Nanobody variants against a Providencia Imm52 family immunity protein

Target, the immunity protein or possibly one domain of it: MKVKNVIGLAERLKNALLGILSNKDNVAVIFVQTNHYQMEEKNVFPERIPVGWMLYLNKEVTKEQVPMAAQLINIENEKNTGTLMISTNEVFDGTDELHIKKANEIEIQLAAYGLLPTYQDIYS

Starting nanobody (VHH): EVQLVESGGGLVQAGESLRLSCAASGSTSSFRYTGWYRQPPGKQREGVAAISDDGNEAYAESVKGRFAISKANAKNTVYLQMNSLRPEDTAVYYCKVIDESSAYWGQGTQVTVSS

In silico complex, binder last:
């Protein structure tokens, strides 16, 4: 059996986030910034944490709430309980209309369910 | 190039209604995302209502049940129906449109609700 261990940027980043969540206690949020997205105001709610490419929240989020997410990973370990959401399996491109659409649809759904924190909720 | 113009703001008394319109001009024929935002006096701009391509809607908790967002793609226009207005709804209201991969903002329209 031959194992090919070629991991693209998206999978490497996902694994890095999972590693953080296995090692650090009580993580409230992780969000991944990308070029040409939030700084160009392409996200939906300027006062809230963006979805963008990848977002971890210390809240339960179900696939039924965000069916458009490419991945939704439940985290439940001794250190953290929450949900890692990945908008696209490709490297997020803030100039790609379909990537922007996916991130913004997830953002709208999270906000509609009252799951999307503001920066004030996190830093106050 | 897309330009957005908000209209329908004004001075009203608490409990009254207003309907804001955001007309797009330029080369856009469909909106991927549209939303209404407000900046109350001395506060940061905050999201009020948003509607996706698929018709999914989100509202600020403070306006749920009172405000309704809609869009008319054939007219390149987004609306915000604001019912049961309160003094704390006083703000400059802005629309934003994301067309393909670009974000566009309107210049804003003042809404003032007196008690």
């Amino acid at each position: 059996m031959k194992v090919k261990n070629v991991i693209g940027l998206a999978e490497r980043l996902k694994n890095a986030l999972l590693g953080i969540l296995s090692n650090k206690d009580n993580v409230a949020v992780i969000f991944v910034q990308t070029n040409h997205y939030q700084m160009e105001e392409k996200n939906v709610f300027p006062e809230r944490i963006p979805v963008g490419w990848m977002l971890y929240l210390n809240k339960e989020v179900t696939k039924e709430q965000v069916p458009m997410a490419a991945q939704l990973i439940n985290i439940e370990n001794e250190k953290n309980t929450g949900t890692l959401m990945i908008s696209t399996n490709e490297v997020f491109d803030g100039t790609d209309e379909l990537h922007i659409k996916k991130a913004n649809e997830i953002e709208i759904q999270l906000a509609a369910y009252g799951l999307l924190p503001t920066y004030q909720d996190i830093y106050s | 190039e897309v330009q957005l113009v908000e209209s329908g703001g004004g001075l009203v008394q608490a409990g009254e209604s207003l309907r804001l319109s955001c007309a797009a001009s330029g080369s856009t024929s469909s909106f991927r995302y549209t939303g209404w935002y407000r900046q109350p006096p001395g506060k940061q701009r905050e999201g009020v209502a948003a509607i996706s391509d698929d018709g999914n809607e989100a509202y600020a908790e403070s306006v749920k049940g009172r405000f309704a967002i809609s869009k008319a793609n054939a007219k390149n226009t987004v609306y915000l129906q604001m019912n049961s207005l309160r003094p704390e709804d006083t703000a400059v209201y802005y629309c934003k449109v994301i067309d393909e991969s670009s974000a566009y903002w309107g210049q804003g329209t003042q809404v003032t609700v007196s008690s």

The site combines a helical face of the target, including Glu97, Lys101, Glu105 and Ile108, with a loop running from Glu41 to Arg48. Numbering is sequential along each chain, with no antibody scheme, and residues are the binder's unless assigned to the target. All structures and binding outcomes here are computational estimates, and none has been measured. The reference is the best design so far, initially the starting nanobody.

Variant 1. Following p.Ala50Trp, p.Ser52Gly and p.Asn56Ser in CDR2, the binder is predicted to bind much more weakly. Ala50 rests against target Ile108 in the reference, while Ser52 and Asn56 only graze the helix. The variant has no reliable pose. Tryptophan may be too bulky here, but the swaps cannot be separated.

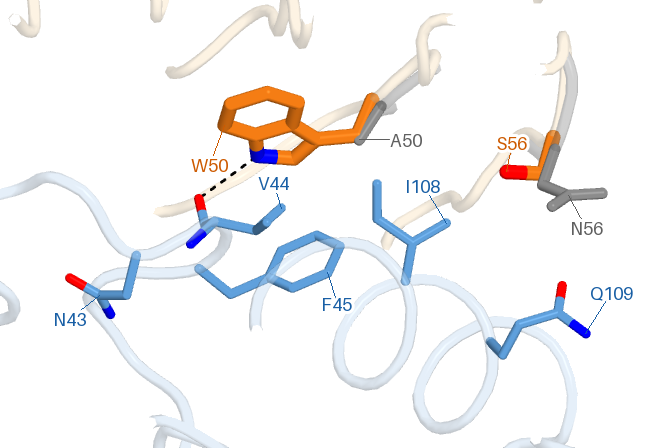
Swaps p.Ala50Trp and p.Asn56Ser with target Val44, Phe45, Ile108 and Gln109, showing old side chains in gray, new ones in orange and target residues in blue. Only one of the repeated predictions is pictured each time, with dashes for its possible hydrogen bonds; the text follows the consensus of the predictions, so the two can differ.

Variant 2. If the binder undergoes p.Ala58Val in CDR2 and p.Ser101Asn in CDR3, its complex is expected to form far less readily. Val58 keeps alanine's contacts with target Phe45, Ala111 and Ala112 but loses target Ile108, as does Ala50. Asn101 keeps a backbone hydrogen bond to target Lys42 but leaves target Thr95. Branched valine may displace the binder, though either swap could be responsible.

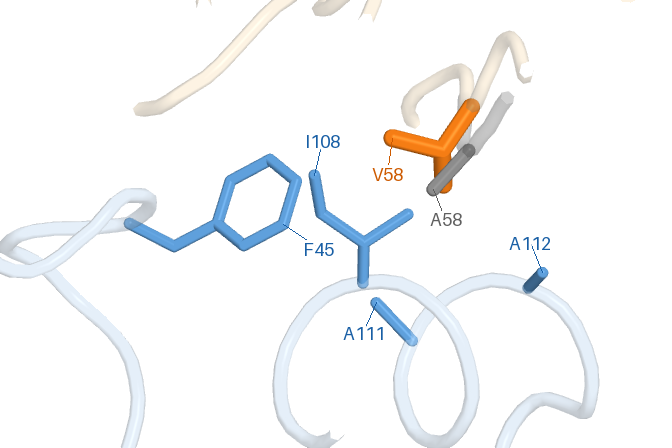
Swap p.Ala58Val with target Phe45, Ile108, Ala111 and Ala112.

Variant 3. The predicted affinity of p.Lys96Ser, in CDR3, comes out far behind the reference. Lys96 hydrogen-bonds to the backbone of target Glu41 and Asn43, and with serine no dependable pose emerges. Serine is probably too short to replace an amine reaching those carbonyls.

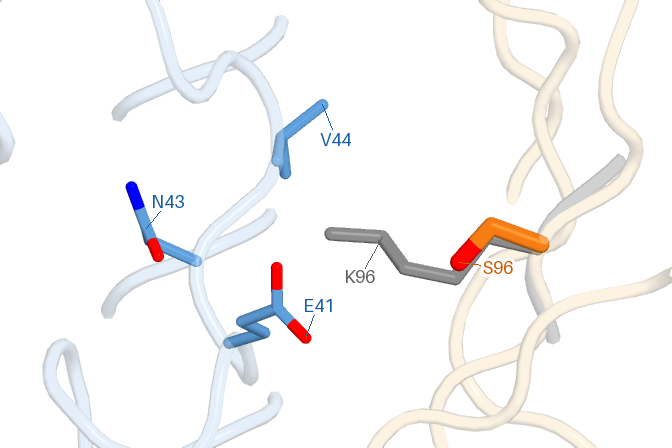
Swap p.Lys96Ser, laid onto the earlier design's pose, with target Glu41, Asn43 and Val44.

Variant 4. Following p.Asn56Tyr in CDR2, the binder is predicted to bind more strongly. Asparagine only brushes target Ile108 and Gln109, whereas tyrosine lies against target Met68, Glu105 and Gln109. Ser52 also gains a hydrogen bond to target Glu105. The ring appears to cover surface that asparagine leaves open. This becomes the reference.

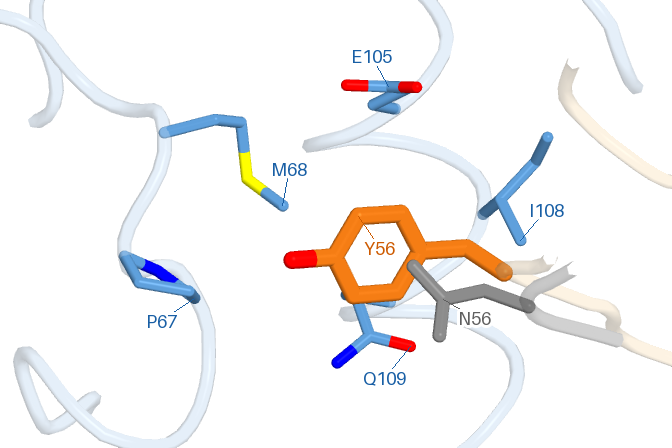
Swap p.Asn56Tyr with target Met68, Glu105 and Gln109.

Variant 5. With p.Arg32Ser in CDR1 and p.Glu57Thr in CDR2, the complex is expected to form more readily. Arg32's salt bridge to target Glu97 disappears, leaving serine without a stable partner. Thr57, like glutamate, only skims target Ile108 and Ala112. These contacts do not explain the gain. Both swaps carry forward.

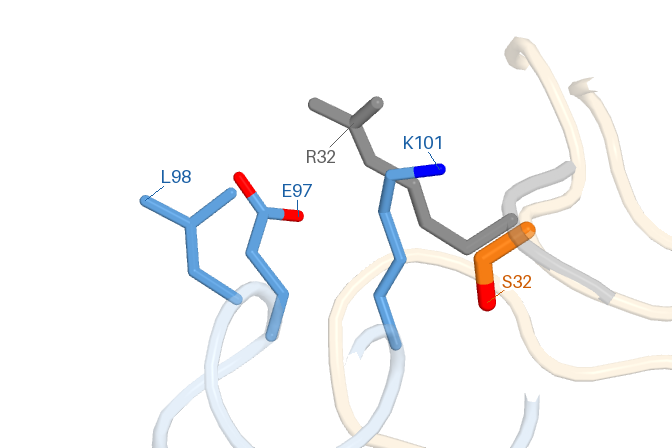
Swap p.Arg32Ser with target Glu97, Leu98 and Lys101.

Variant 6. The computed affinity of p.Ile98Trp with p.Glu100Gly, both in CDR3, comes out about even. Trp98 adds target Glu41 to isoleucine's contact with target Lys42, and position 100 remains marginal to target Glu97. Lys96 loses its bond to target Asn43, so gains and losses may cancel. The reference stays.

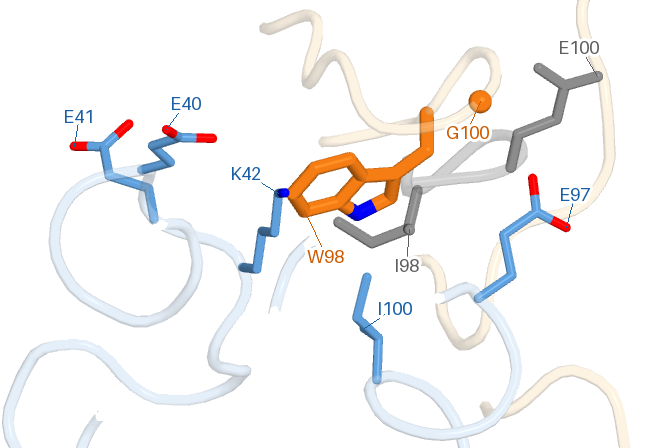
Swaps p.Ile98Trp and p.Glu100Gly with target Glu41, Lys42 and Glu97.

Variant 7. Following p.Tyr56Ser, predicted binding is much weaker. The ring's packing against target Met68, Glu105 and Gln109 gives way to glancing contact with target Ile108 and Gln109, and Asp54 loses its salt bridge to target Lys101. As with asparagine, a small polar side chain seems to cover too little of the helix.

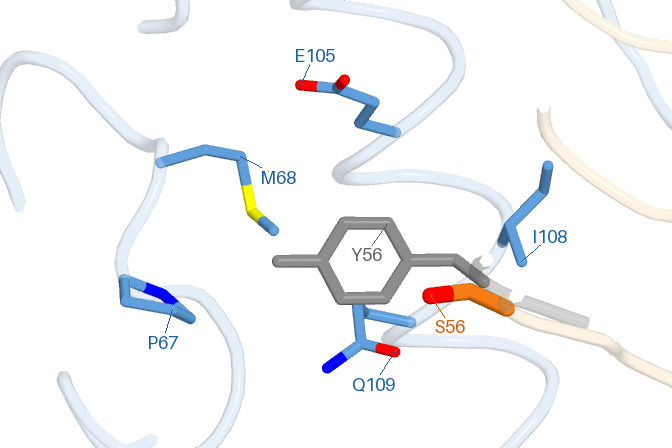
Swap p.Tyr56Ser with target Met68, Glu105, Ile108 and Gln109.

Variant 8. If the binder undergoes p.Ala58Gly, p.Ile98Leu and p.Glu100Arg, its complex is expected to form more readily. Arg100 makes a salt bridge with target Glu97, replacing a like charge with an opposite one, and Leu98 keeps the contact with target Lys42. Gly58 has less contact than alanine, but the Tyr59 backbone now bonds to target Arg48, and framework Lys64 to the backbone of target Ala111. Charge pairing and a closer approach may both contribute. All three swaps enter the reference.

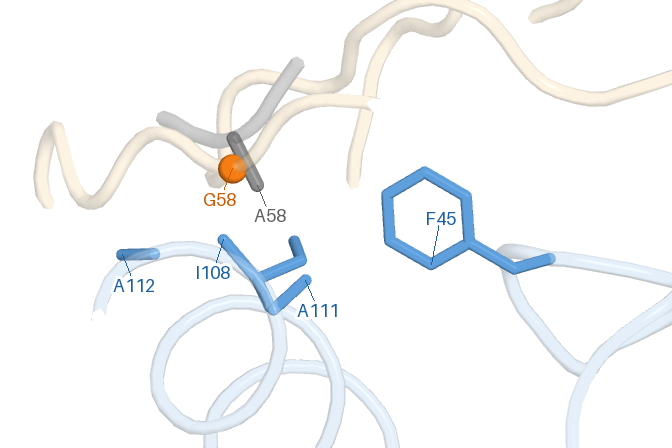
Swap p.Ala58Gly with target Phe45, Ile108, Ala111 and Ala112.

Variant 9. The modelled affinity of p.Tyr59Phe, in CDR2, is roughly level with the reference. The hydrogen bond to target Arg48 comes from the backbone and survives, so the hydroxyl appears dispensable. Tyr59 stays.

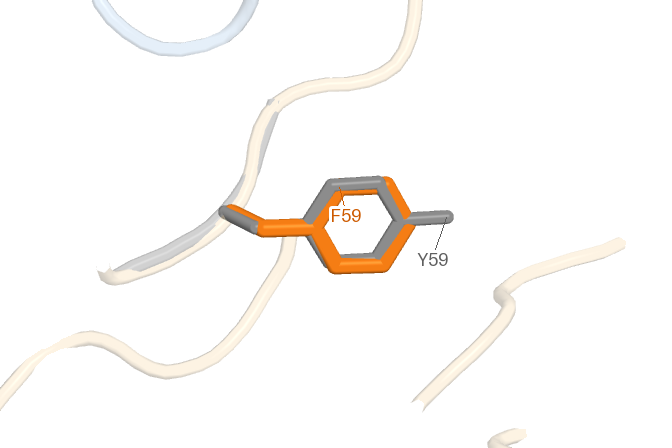
Swap p.Tyr59Phe, with no target residue close enough to be drawn.

Variant 10. Following p.Gly58Asp, the binder is predicted to bind far more weakly. Where glycine sits lightly, aspartate presses against target Phe45, Ala111 and Ala112 and bonds to the last one's backbone. Tyr59 and Lys64 lose their hydrogen bonds to the target. A carboxylate likely suits this tight, nonpolar patch poorly, and the earlier valine result also fits a shortage of room.

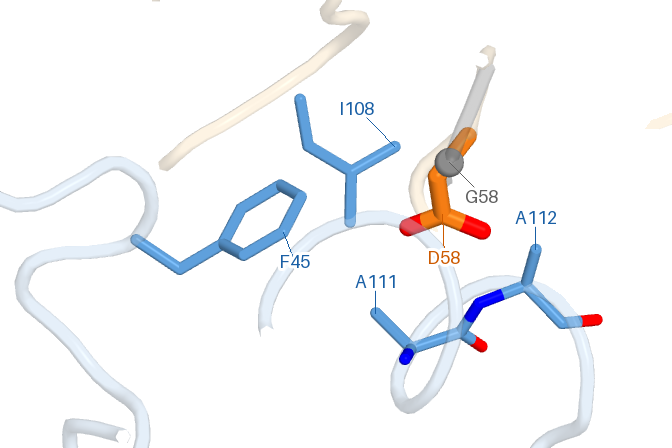
Swap p.Gly58Asp with target Phe45, Ile108, Ala111 and Ala112.

Variant 11. With p.Tyr33Phe in CDR1, the complex is expected to form about as readily. Tyrosine's hydrogen bonds to the backbone of target Lys42 and Asn43 vanish, but phenylalanine still lies against target Val44 and Asn104 and adds packing on target Asn43. The ring seems to matter more than its hydroxyl. Tyr33 stays.

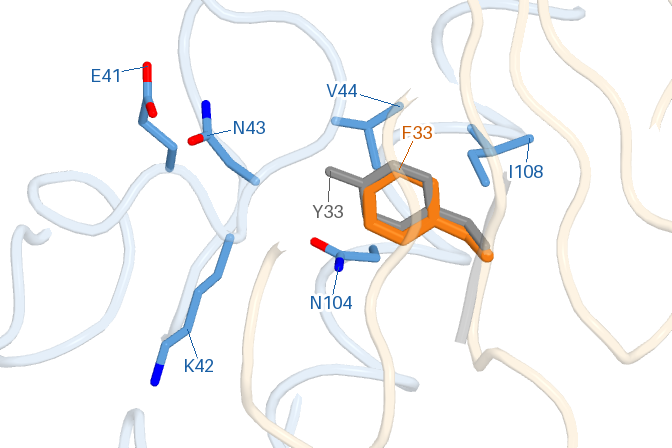
Swap p.Tyr33Phe with target Lys42, Asn43, Val44 and Asn104.

Variant 12. The predicted affinity of p.Tyr33Val with p.Ser52Leu falls far behind. Val33 retains only target Asn104, losing the loop. Leu52 contacts target Glu105 and Ile108 but cannot make serine's hydrogen bond to the glutamate. Losing the ring is a plausible cause, though leucine's bulk may contribute.

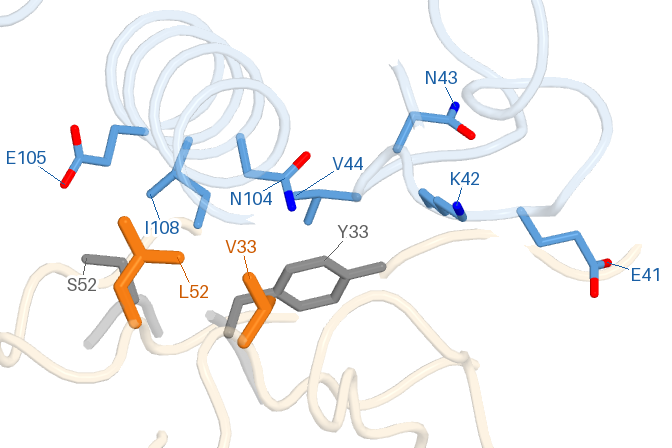
Swaps p.Tyr33Val and p.Ser52Leu with target Val44, Asn104, Glu105 and Ile108.

Variant 13. Following p.Ser32Tyr, p.Lys96His and p.Ser101Asp, predicted binding weakens sharply. Ser32, which in the current reference hydrogen-bonds to target Asn104, gives way to a ring against target Glu97 and Lys101. His96 loses lysine's bond to target Glu41, and Asp101 brings a negative charge near target Glu97. The loss of Lys96 echoes variant 3, but the other swaps may also hurt.

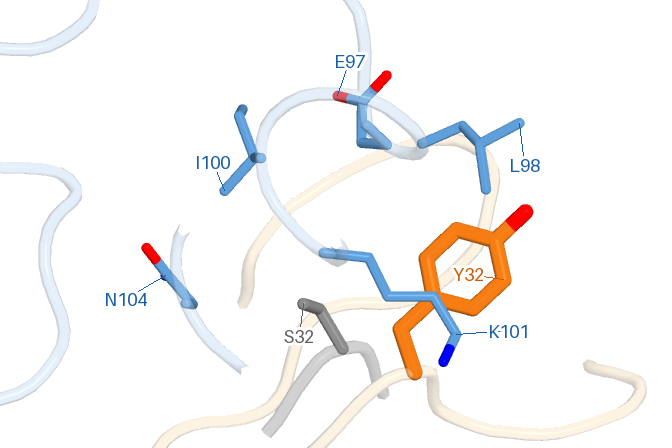
Swap p.Ser32Tyr with target Glu97, Lys101 and Asn104.

Variant 14. If the binder undergoes p.Ser52Gly, p.Tyr56His and p.Tyr59Gly, its complex is expected to form about as readily. Gly52 loses the bond to target Glu105, His56 packs only against target Gln109, and Gly59 keeps the backbone bond to target Arg48. Asp54's salt bridge and Lys64's hydrogen bonds also go, so neither looks essential. Histidine's ring and new packing by Tyr33, Glu46 and Asp53 may compensate. The reference stays.

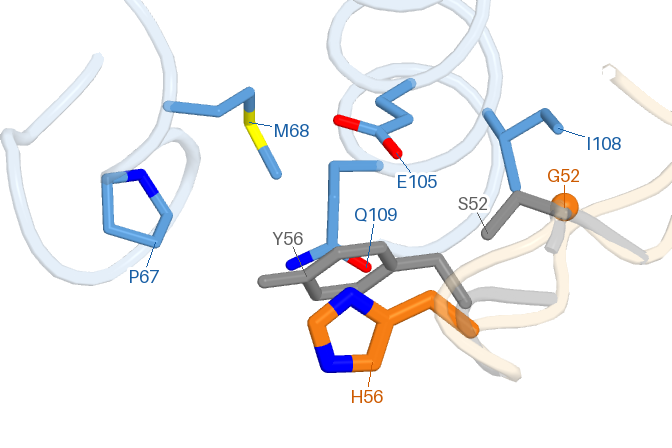
Swaps p.Tyr56His and p.Ser52Gly with target Met68, Glu105, Ile108 and Gln109.

Variant 15. The computed affinity of p.Tyr59Ile comes out about even. Isoleucine only grazes target Ala111, and the backbone bond to target Arg48 is lost, suggesting that even this bond contributes little. Tyr59 stays.

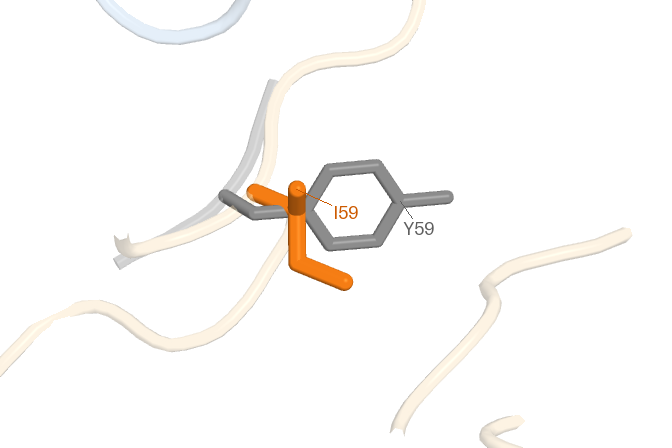
Swap p.Tyr59Ile, with no target residue near enough to be drawn.

Variant 16. Following p.Tyr33Arg, p.Ile51Val and p.Thr57Asn, the binder is predicted to bind much more weakly. Arg33 keeps target Asn104 but loses the loop contacts, and Leu98 leaves target Lys42. CDR2 positions 51 and 57 remain peripheral, near target Ile108. Removal of the ring at 33 is the likeliest cause, although it is not isolated.

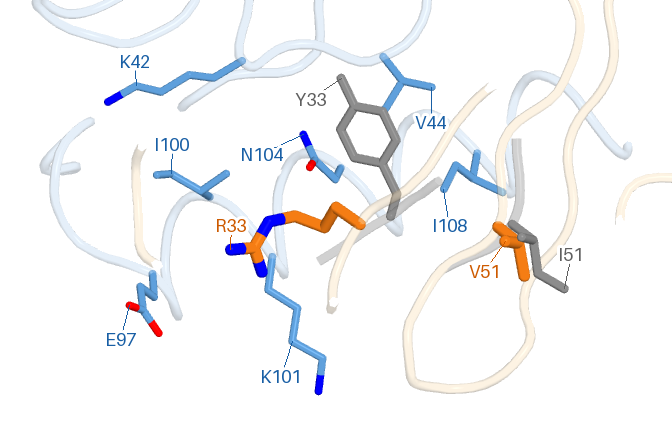
Swaps p.Tyr33Arg and p.Ile51Val with target Lys42, Val44, Asn104 and Ile108.

The best design overall is variant 8, carrying p.Arg32Ser, p.Asn56Tyr, p.Glu57Thr, p.Ala58Gly, p.Ile98Leu and p.Glu100Arg. It is predicted to bind far better than the start, with a confidently modelled interface.

Final sequence: EVQLVESGGGLVQAGESLRLSCAASGSTSSFSYTGWYRQPPGKQREGVAAISDDGYTGYAESVKGRFAISKANAKNTVYLQMNSLRPEDTAVYYCKVLDRSSAYWGQGTQVTVSS

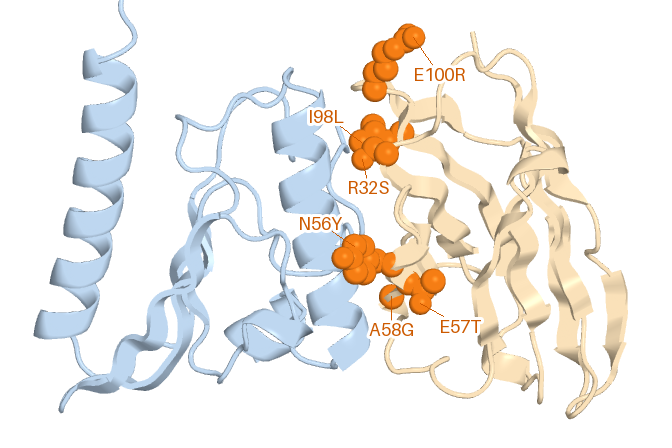
The whole final complex, with the target pale blue, the binder pale orange and side chains that differ from the start as orange spheres.

The predictions favor a binder that holds both the target's loop and its helical face. They favor Lys96 reaching the backbone of target Glu41, a tyrosine or phenylalanine ring at 33 between target Val44 and Asn104, and a ring at 56, with tyrosine best supported, over target Met68, Glu105 and Gln109. The nonpolar patch of target Phe45, Ile108, Ala111 and Ala112 appears to suit small residues, such as Ala50 and Gly58. Arg100 opposite target Glu97, Leu98, Ser32 and Thr57 are favored only as parts of combined changes, while position 59 is permissive.

The clearest predicted penalties come from serine at 96 or 56 and aspartate at 58. Combined swaps also argue against bulk at 50 or 58 and against removing the ring at 33. An added or missing hydrogen bond alone is a poor guide to predicted affinity at this site.